# Reading an antibody interface with a DUF2262 protein

The target is a DUF2262 domain-containing protein from Bacteroidota: MGIFGNLFGSKKLKTTDSDFGEIESFSTRGNDVGWQVNKRFLNCNIEILIAGNKDGISENQKRILLNALNNETEIKSESEKALKEPFENAEIEFVSIEEHFELKGISVGDEGFEMAFQEKEGQNNFFNVHFENNKQVGVSIDG

The starting binder is an antibody Fv: VH: QVQLQQSDAELVKPGASVKISCKASGYNFKFYRIHWVKQKPEQGLEWIGYIIPFIGLAKYNEKFKGKATLTADKSSSTAYMQLNSLTSEDSAVYFCKMNSFDYWGQGTTLTVSS VL: DIVMTQSQKFMSTSLGNRVSVTCKASQNIGSFLAWFQQKPGQSPKTLIYSASNRHSGVPDRFTGSGSGTDFTLTINNVQSEDLAEYFCQQYYGYPRTFGGGTKLEIK

This is the structural model for those sequences.
């Protein structure tokens, strides 16, 4: 290994959030800090990413996230509605979210959130379901 | 027809900043991640990061933190990458891409010279 | 970071031959691998995704194989238009990382 094999990792920021306890940054850029929270949701271990600042997660972002996490049945039903459509259009049987996908993460913004579902088989695509007010408003398929 | 159209080549001096645009058409821009990739002459490709236009969240390769800033304007269906404190090491071709449709922009050549 | 290694930087062949481009990942990435072709002066173009699935419009002489850490792009019946550089990319995790590329030359 050459003289550049010694890499300096970024120091991760940590802070305590009143609702999520100790949280850790995944990126920093001046006052903009991306925060990461690990949770179980939809029977998956997931990574939650939130675009906050050095003081933590905004109250509005916390409201959006908690409203999703505290209404799992609604979120699952809305996710299923969005995820079924590509299967039906391709005339492929949709069995269940659990059969076809593993939820990998949630990304939270100021107006809503995105859920990233990874296909278990087939083309290994990510299905990203977008939410406003706990209702799905669109889905995209990403590789 | 999906298309990613990038801004024209730039010639800039060291220490300056540049903002490269990537205008999308033919799909619902806000729901697809836009990735940015750097290619230096005769070298491989480096992933810079992505932005999720719907929520405005960007994720960066650690190597590019502080160098690159990714933004998106949903109303104009345009993603932007700003590069700061330019040096000769930033001279490269920069691509935007949309993974779900495997569409690449045509590339924007950045030349940083004194 | 997941390091993607293409050990052969240059390969030379004749029209009609078969060539294999290899790519090795520093950890198990399952089948989360894509192959790209880049012709001189052009943007990269997706050939293979999910290690072995041909992208739409890609001739069937391009095949991908492998899983885990060892991957191969095979080009059968090499044509003159296959003069290009070939890159692998993992999409198992972040940051996304690419192999260093393999330039295919035709004698």
């Amino acid at each position: 290994m050459g003289i550049f094999g010694n890499l300096f990792g970024s120091k991760k920021l940590k802070t305590t959030d009143s609702d999520f306890g100790e949280i850790e940054s995944f990126s920093t850029r001046g006052n903009d800090v991306g925060w990461q929270v690990n949770k179980r949701f939809l029977n998956c271990n997931i990574e939650i990413l939130i675009a906050g600042n050095k003081d933590g997660i905004s109250e509005n972002q916390k409201r959006i996230l908690l409203n999703a996490l505290n209404n799992e049945t609604e979120i699952k039903s809305e996710s299923e509605k969005a995820l079924k459509e590509p299967f039906e259009n391709a005339e492929i049987e949709f069995v269940s979210i659990e059969e076809h996908f593993e939820l990998k993460g949630i990304s939270v913004g100021d107006e809503g959130f995105e859920m990233a579902f990874q296909e278990k088989e087939g083309q290994n695509n990510f299905f990203n379901v977008h939410f406003e007010n706990n209702k799905q408003v669109g889905v995209s398929i990403d590789g | 027809q999906v298309q990613l159209q990038q801004s024209d080549a730039e010639l800039v001096k060291p220490g300056a900043s540049v903002k490269i645009s990537c205008k999308a058409s033919g799909y619902n821009f806000k729901f697809y991640r836009i990735h940015w990739v750097k290619q230096k002459p005769e070298q491989g490709l480096e992933w810079i990061g992505y932005i999720i236009p719907f929520i405005g969240l960007a994720k960066y390769n650690e190597k590019f933190k502080g160098k690159a800033t990714l933004t998106a304007d949903k109303s104009s269906s345009t993603a932007y990458m700003q590069l700061n404190s330019l040096t000769s090491e930033d001279s490269a071709v920069y691509f935007c891409k949309m993974n779900s449709f495997d569409y690449w922009g045509q590339g924007t050549t950045l030349t940083v010279s004194s | 970071d997941i390091v993607m290694t293409q050990s052969q930087k240059f390969m030379s062949t004749s029209l009609g031959n078969r060539v294999s481009v290899t790519c090795k990942a520093s950890q198990n990435i399952g089948s989360f691998l894509a192959w790209f072709q880049q012709k001189p002066g052009q943007s990269p173009k997706t050939l293979i995704y999910s290690a072995s699935n041909r992208h739409s419009g890609v001739p069937d002489r391009f095949t991908g194989s492998g899983s885990g850490t060892d991957f191969t792009l095979t080009i059968n019946n090499v044509q003159s238009e296959d003069l290009a550089e070939y890159f692998c990319q993992q999409y198992y995790g972040y940051p996304r990382t690419f192999g260093g590329g393999t330039k295919l030359e035709i004698k």

The site spans the target's strands, from Phe26 and Leu49 across Glu114 and His130 to the terminal Gly143, and includes the loop around Asn124. Binder residues are always marked heavy or light, and all others belong to the target. Numbering runs sequentially along each chain, without an antibody scheme.

Every structure and binding effect here is computed, and none is measured. Each round mutates the working design, the best so far, and only improvements carry forward.

## The heavy loops on the strands

Round 1. What does heavy p.Tyr32Leu/p.Ser100Arg do?

Prediction: The pair is expected to hurt badly. Heavy Tyr32 originally rests on Ser140, while heavy Ser100 hydrogen-bonds to the backbone of Ile141 and Asp142. Arginine may be too long for such a close approach, though the variant yields no reliable structure to check.

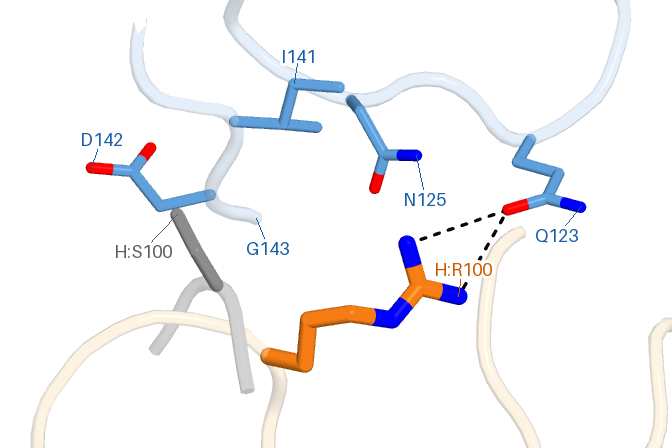
Heavy p.Ser100Arg near Ile141, Asp142 and Gly143, with the old side chain gray, the new one orange and target residues blue. Here and below, any dashes link polar atoms that lie close in one sampled model; the text follows the consensus of the predictions, so the two can differ.

Round 2. How does heavy p.Arg33Lys / light p.Arg96Leu fare?

Prediction: Predicted affinity decreases sharply. Beforehand, heavy Arg33 forms a salt bridge with Glu114, and light Arg96 grazes Phe126 and Gly143. Afterward, the binder cannot be placed with confidence. Lysine keeps the charge but may lack arginine's reach and hydrogen-bonding geometry, although either mutation could be responsible.

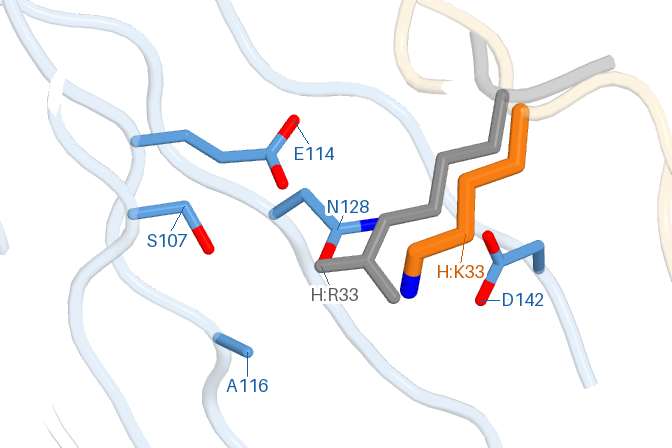
Heavy p.Arg33Lys with Glu114, Asn128 and Asp142.

Round 3. What follows from heavy p.Ile52Arg/p.Phe54Leu?

Prediction: The variant is far inferior by the score. In the working design, heavy Ile52 lies against Glu114, and heavy Phe54 covers a patch including His130, Phe131 and Val137. The new contacts are uncertain. Arginine might pair with Glu114, but crowding or the loss of the aromatic ring could outweigh that.

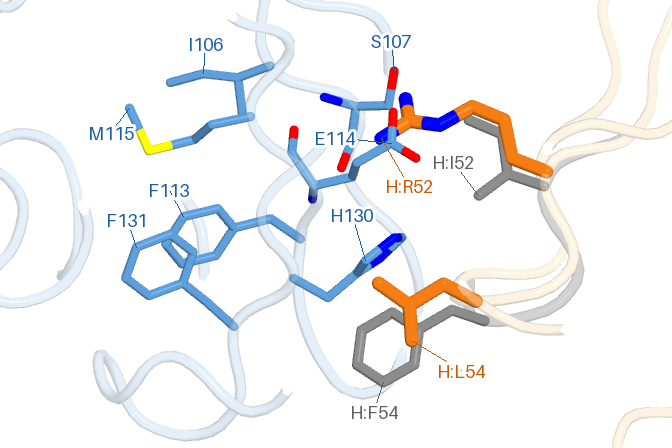
Heavy p.Ile52Arg/p.Phe54Leu laid onto the earlier pose, with Glu114, His130 and Phe131.

Round 4. And heavy p.Arg33Ser/p.Ile55Phe?

Prediction: This is expected to be a much weaker binder. Heavy Ile55 starts out nestled against Ser107, Val108, Gly109 and Phe113, where a ring may not fit. Serine at heavy position 33 cannot form the Glu114 salt bridge. No dependable binding arrangement emerges.

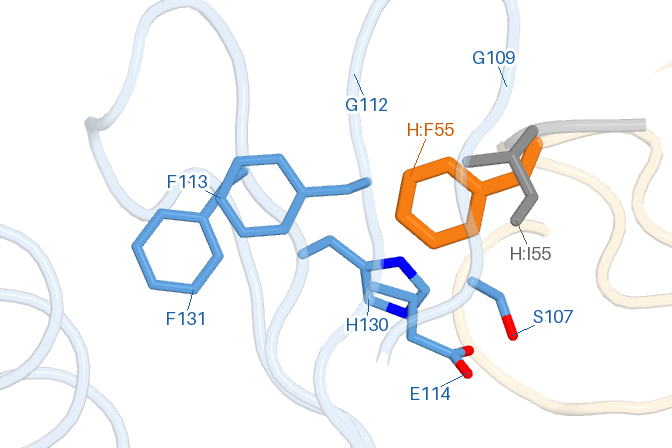
Heavy p.Ile55Phe laid onto the earlier pose, beside Ser107, Gly109 and Phe113.

Round 5. What about heavy p.Phe31Ser/p.Tyr50Asp?

Prediction: The pair is predicted to be strongly deleterious. Heavy Phe31 sits against His130, Val137 and Gly138, with backbone hydrogen bonds to His130 and Ser140. Serine offers much less packing surface. Heavy Tyr50 has no consistent target contact, but a charge there might disturb its loop. The variant's placement is unresolved.

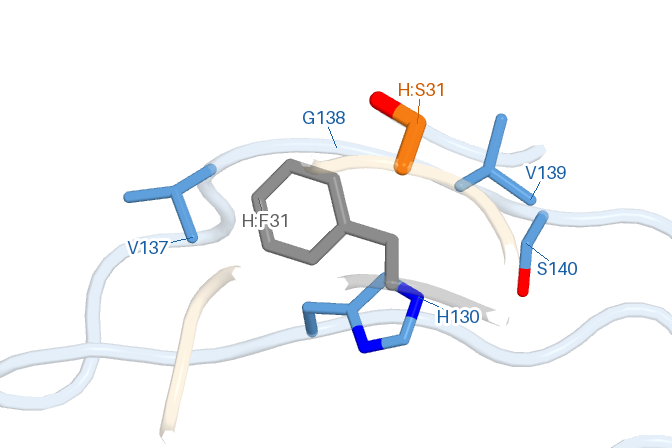
Heavy p.Phe31Ser with His130, Val137 and Gly138.

Round 6. Where does heavy p.Phe31Asn/p.Tyr32Asn lead?

Prediction: Predicted affinity falls steeply. Small amides replace the neighbouring rings that cover His130, Val137 and Ser140, and no trustworthy complex results. Lost nonpolar packing at heavy position 31 would fit both this round and the previous one.

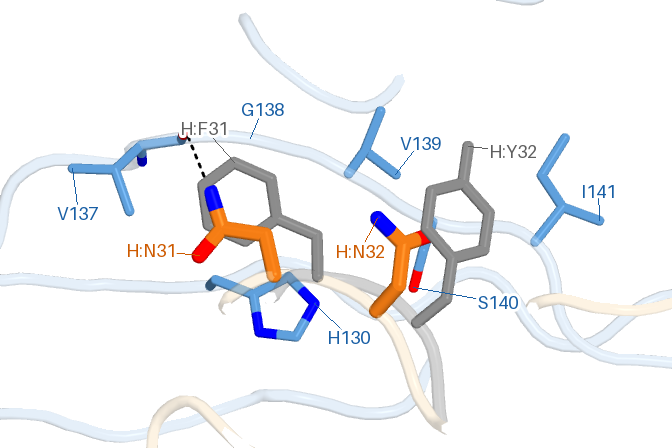
Heavy p.Phe31Asn/p.Tyr32Asn beside His130, Val137 and Ser140.

Round 7. What happens with heavy p.Ile52Val/p.Ser100Arg?

Prediction: These mutations are expected to hurt greatly. The shorter heavy Val52 only brushes Glu114. Heavy Arg100 hydrogen-bonds to Asn125 and touches Gly143, but gives up serine's bonds to the Ile141 and Asp142 backbone. Packing on Gly138, Phe113 and Ala51 also disappears, suggesting a poorer fit across the strands.

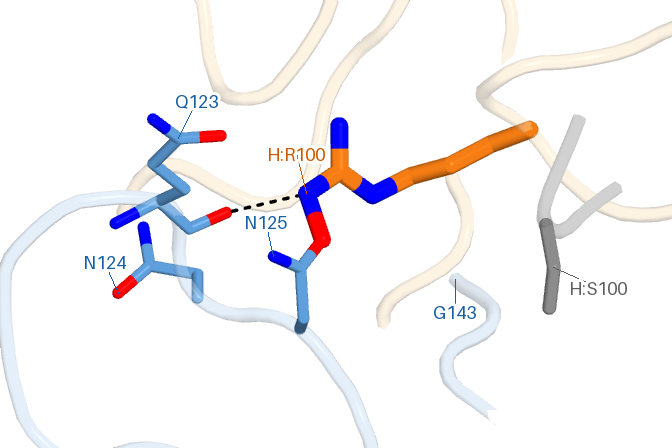
Heavy p.Ser100Arg near Asn125 and Gly143, with the old binder laid onto the new pose.

## The Asn124 loop and the Glu114 patch

Round 8. How does heavy p.Ile55Tyr / light p.Tyr91Asn compare?

Prediction: By the score, it is far inferior. Heavy position 55 again receives a ring where isoleucine fits beside Phe113, while light position 91 loses the ring that meets Asn124 and Gly143. Crowding at one site and a gap at the other are plausible, but the modelled complex is too uncertain to tell.

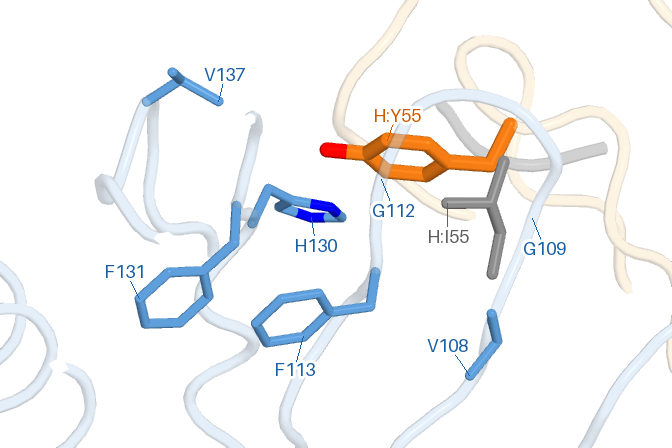
Heavy p.Ile55Tyr laid onto the earlier pose, with Val108, Phe113 and His130.

Round 9. What comes of light p.Phe32Tyr/p.Ser50Thr?

Prediction: A much weaker binder is expected. Light Phe32 leans on Gln118 and Asn124. Light Ser50 touches Gln123 and hydrogen-bonds to Asn124 and the Gly122 backbone. With just an added hydroxyl and methyl, the binder has no convincing placement, so space here may be tight.

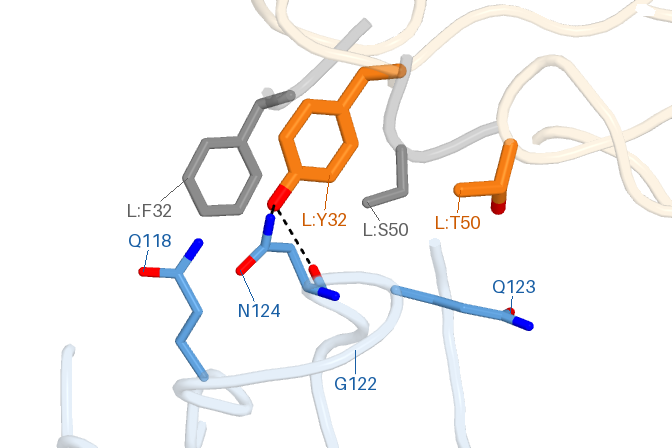
Light p.Phe32Tyr/p.Ser50Thr with Gln118, Gly122, Gln123 and Asn124.

Round 10. What is the effect of heavy p.Phe31Gly/p.Arg33Tyr?

Prediction: It is predicted to be severely deleterious. Glycine removes the side chain lying on His130 and Val137, and tyrosine removes the charge facing Glu114. Either loss could explain the result, and replacement contacts cannot be reliably assigned.

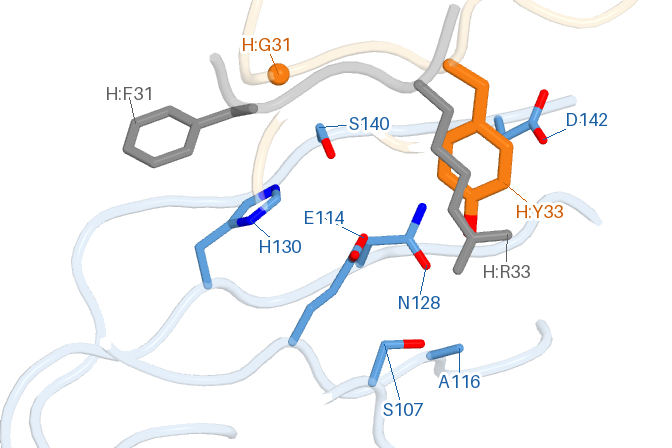
Heavy p.Phe31Gly/p.Arg33Tyr with Glu114, His130 and Ser140.

Round 11. How about heavy p.Ile52Tyr/p.Asn99Ser?

Prediction: There is a large decrease in predicted affinity, so the starting Fv remains the working design. Tyrosine may crowd Glu114, which heavy Ile52 already touches. Serine may fall short of the Gly143 backbone, to which heavy Asn99 hydrogen-bonds. Without a credible structure, both ideas stay tentative.

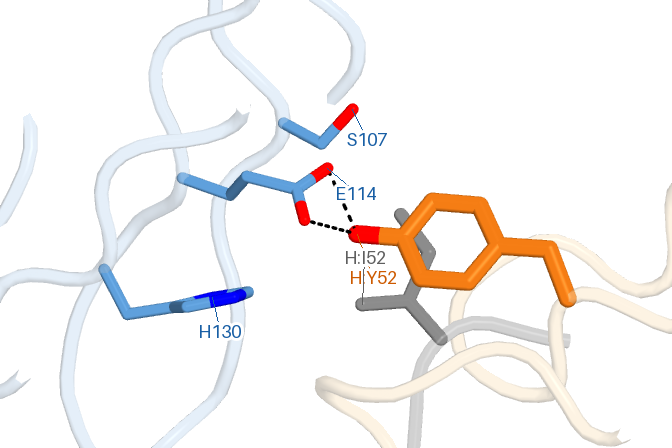
Heavy p.Ile52Tyr beside Ser107, Glu114 and His130.

## Around the target's C-terminal strand

Round 12. What does heavy p.Tyr32Gln / light p.Tyr92Asn bring?

Prediction: The pair is expected to help, and both mutations join the working design. Heavy Gln32 only skims Ser140 and Ile141, where tyrosine rested on Ser140. Light position 92 makes no lasting contact before or after.

Elsewhere, heavy Asn99 gains a hydrogen bond to the Ile141 backbone, and heavy Ile55 trades Gly109 for His130. Heavy Phe31 loses its backbone bond to His130, and heavy Phe54 leaves Val137. The slimmer glutamine may let the loops resettle, but these mixed changes do not clearly explain the gain.

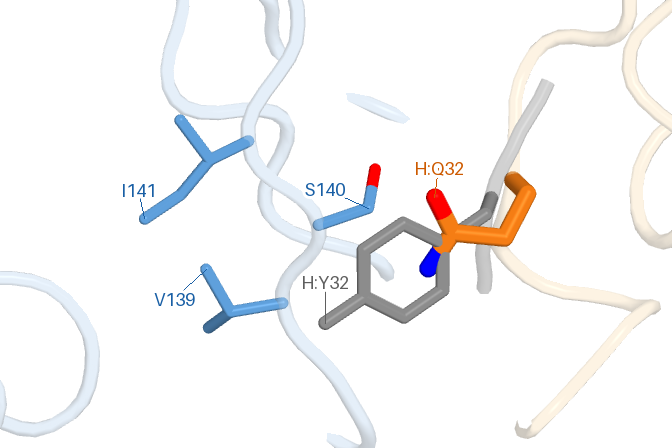
Heavy p.Tyr32Gln with Val139, Ser140 and Ile141.

Round 13. On that background, how does heavy p.Gly56Phe / light p.Tyr94Arg do?

Prediction: It is far inferior by the score and is set aside. Light Arg94 turns a faint contact with Asp142 into a salt bridge and lies against Phe126. Heavy Phe56 finds no stable partner, whereas glycine grazed Ala51.

The binder also shifts. Heavy Arg33 gains a salt bridge to Asp142, and the contacts of heavy Phe31 and heavy Ile55 lost in round 12 return, but heavy Ile55 leaves Phe113, Glu114 and His130. The new charge pairs apparently cannot compensate for disturbed packing or the loss of glycine's flexibility.

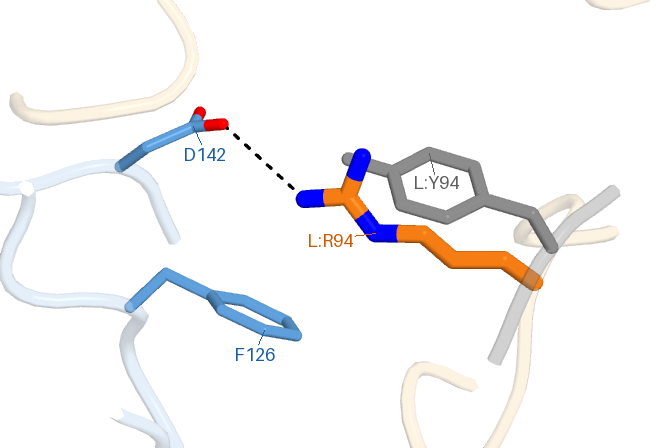
Light p.Tyr94Arg with Phe126 and Asp142.

Round 14. What results from heavy p.Phe101Leu/p.Asp102Tyr?

Prediction: This is expected to be a stronger binder, and both mutations are kept. Neither original residue engages the target consistently. Now heavy Leu101 meets Gly143, and heavy Tyr102 hydrogen-bonds to Asn125. Heavy Ser100 gains a bond to the Gly143 backbone and heavy Phe31 recovers its backbone bond to His130, although heavy Ile55 loses contact with His130. Better reach, or less negative charge near the target's acidic end, could contribute, but neither mutation is tested alone.

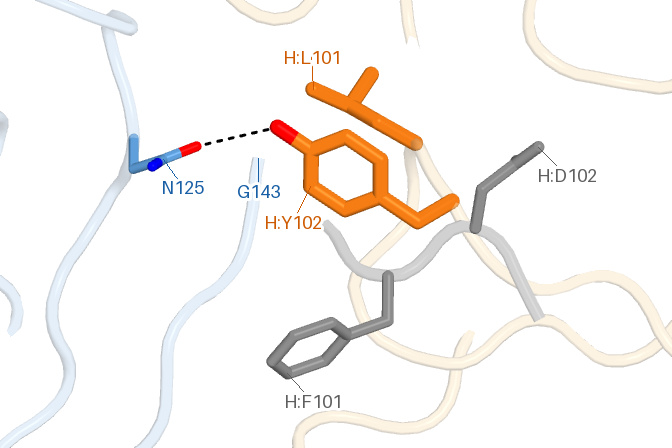
Heavy p.Phe101Leu/p.Asp102Tyr near Asn125 and Gly143, with the old binder laid onto the new pose.

## The whole interface

The best design carries heavy p.Tyr32Gln/p.Phe101Leu/p.Asp102Tyr and light p.Tyr92Asn, and is far superior to the start by the score: VH: QVQLQQSDAELVKPGASVKISCKASGYNFKFQRIHWVKQKPEQGLEWIGYIIPFIGLAKYNEKFKGKATLTADKSSSTAYMQLNSLTSEDSAVYFCKMNSLYYWGQGTTLTVSS VL: DIVMTQSQKFMSTSLGNRVSVTCKASQNIGSFLAWFQQKPGQSPKTLIYSASNRHSGVPDRFTGSGSGTDFTLTINNVQSEDLAEYFCQQYNGYPRTFGGGTKLEIK

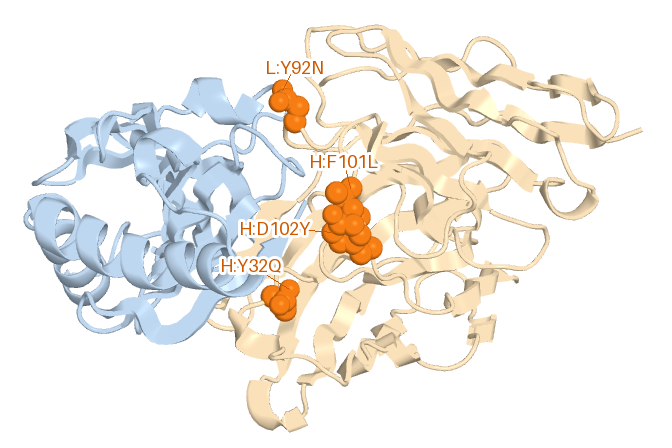
The final complex, with the target pale blue, the binder pale orange and side chains that differ from the start as orange spheres.

What does this target want? The predictions favor nonpolar cover across its strands, from aromatic heavy Phe31 and Phe54 and aliphatic heavy Ile52, Ile55 and Leu57, with heavy Arg33 opposite Glu114. Near the C terminus, they favor small polar heavy Asn99 and Ser100 for backbone hydrogen bonds, joined by heavy Leu101 for packing and heavy Tyr102 to reach Asn125. At the Asn124 loop, they favor keeping the rings of light Phe32 and Tyr91 and the small hydroxyl side chain of light Ser50.

They disfavor shrinking heavy Phe31, replacing heavy Arg33, adding bulk at heavy positions 52, 55 or 100, and gaining salt bridges at the expense of existing packing. Because every round changes residues in pairs, each single-position preference remains an inference.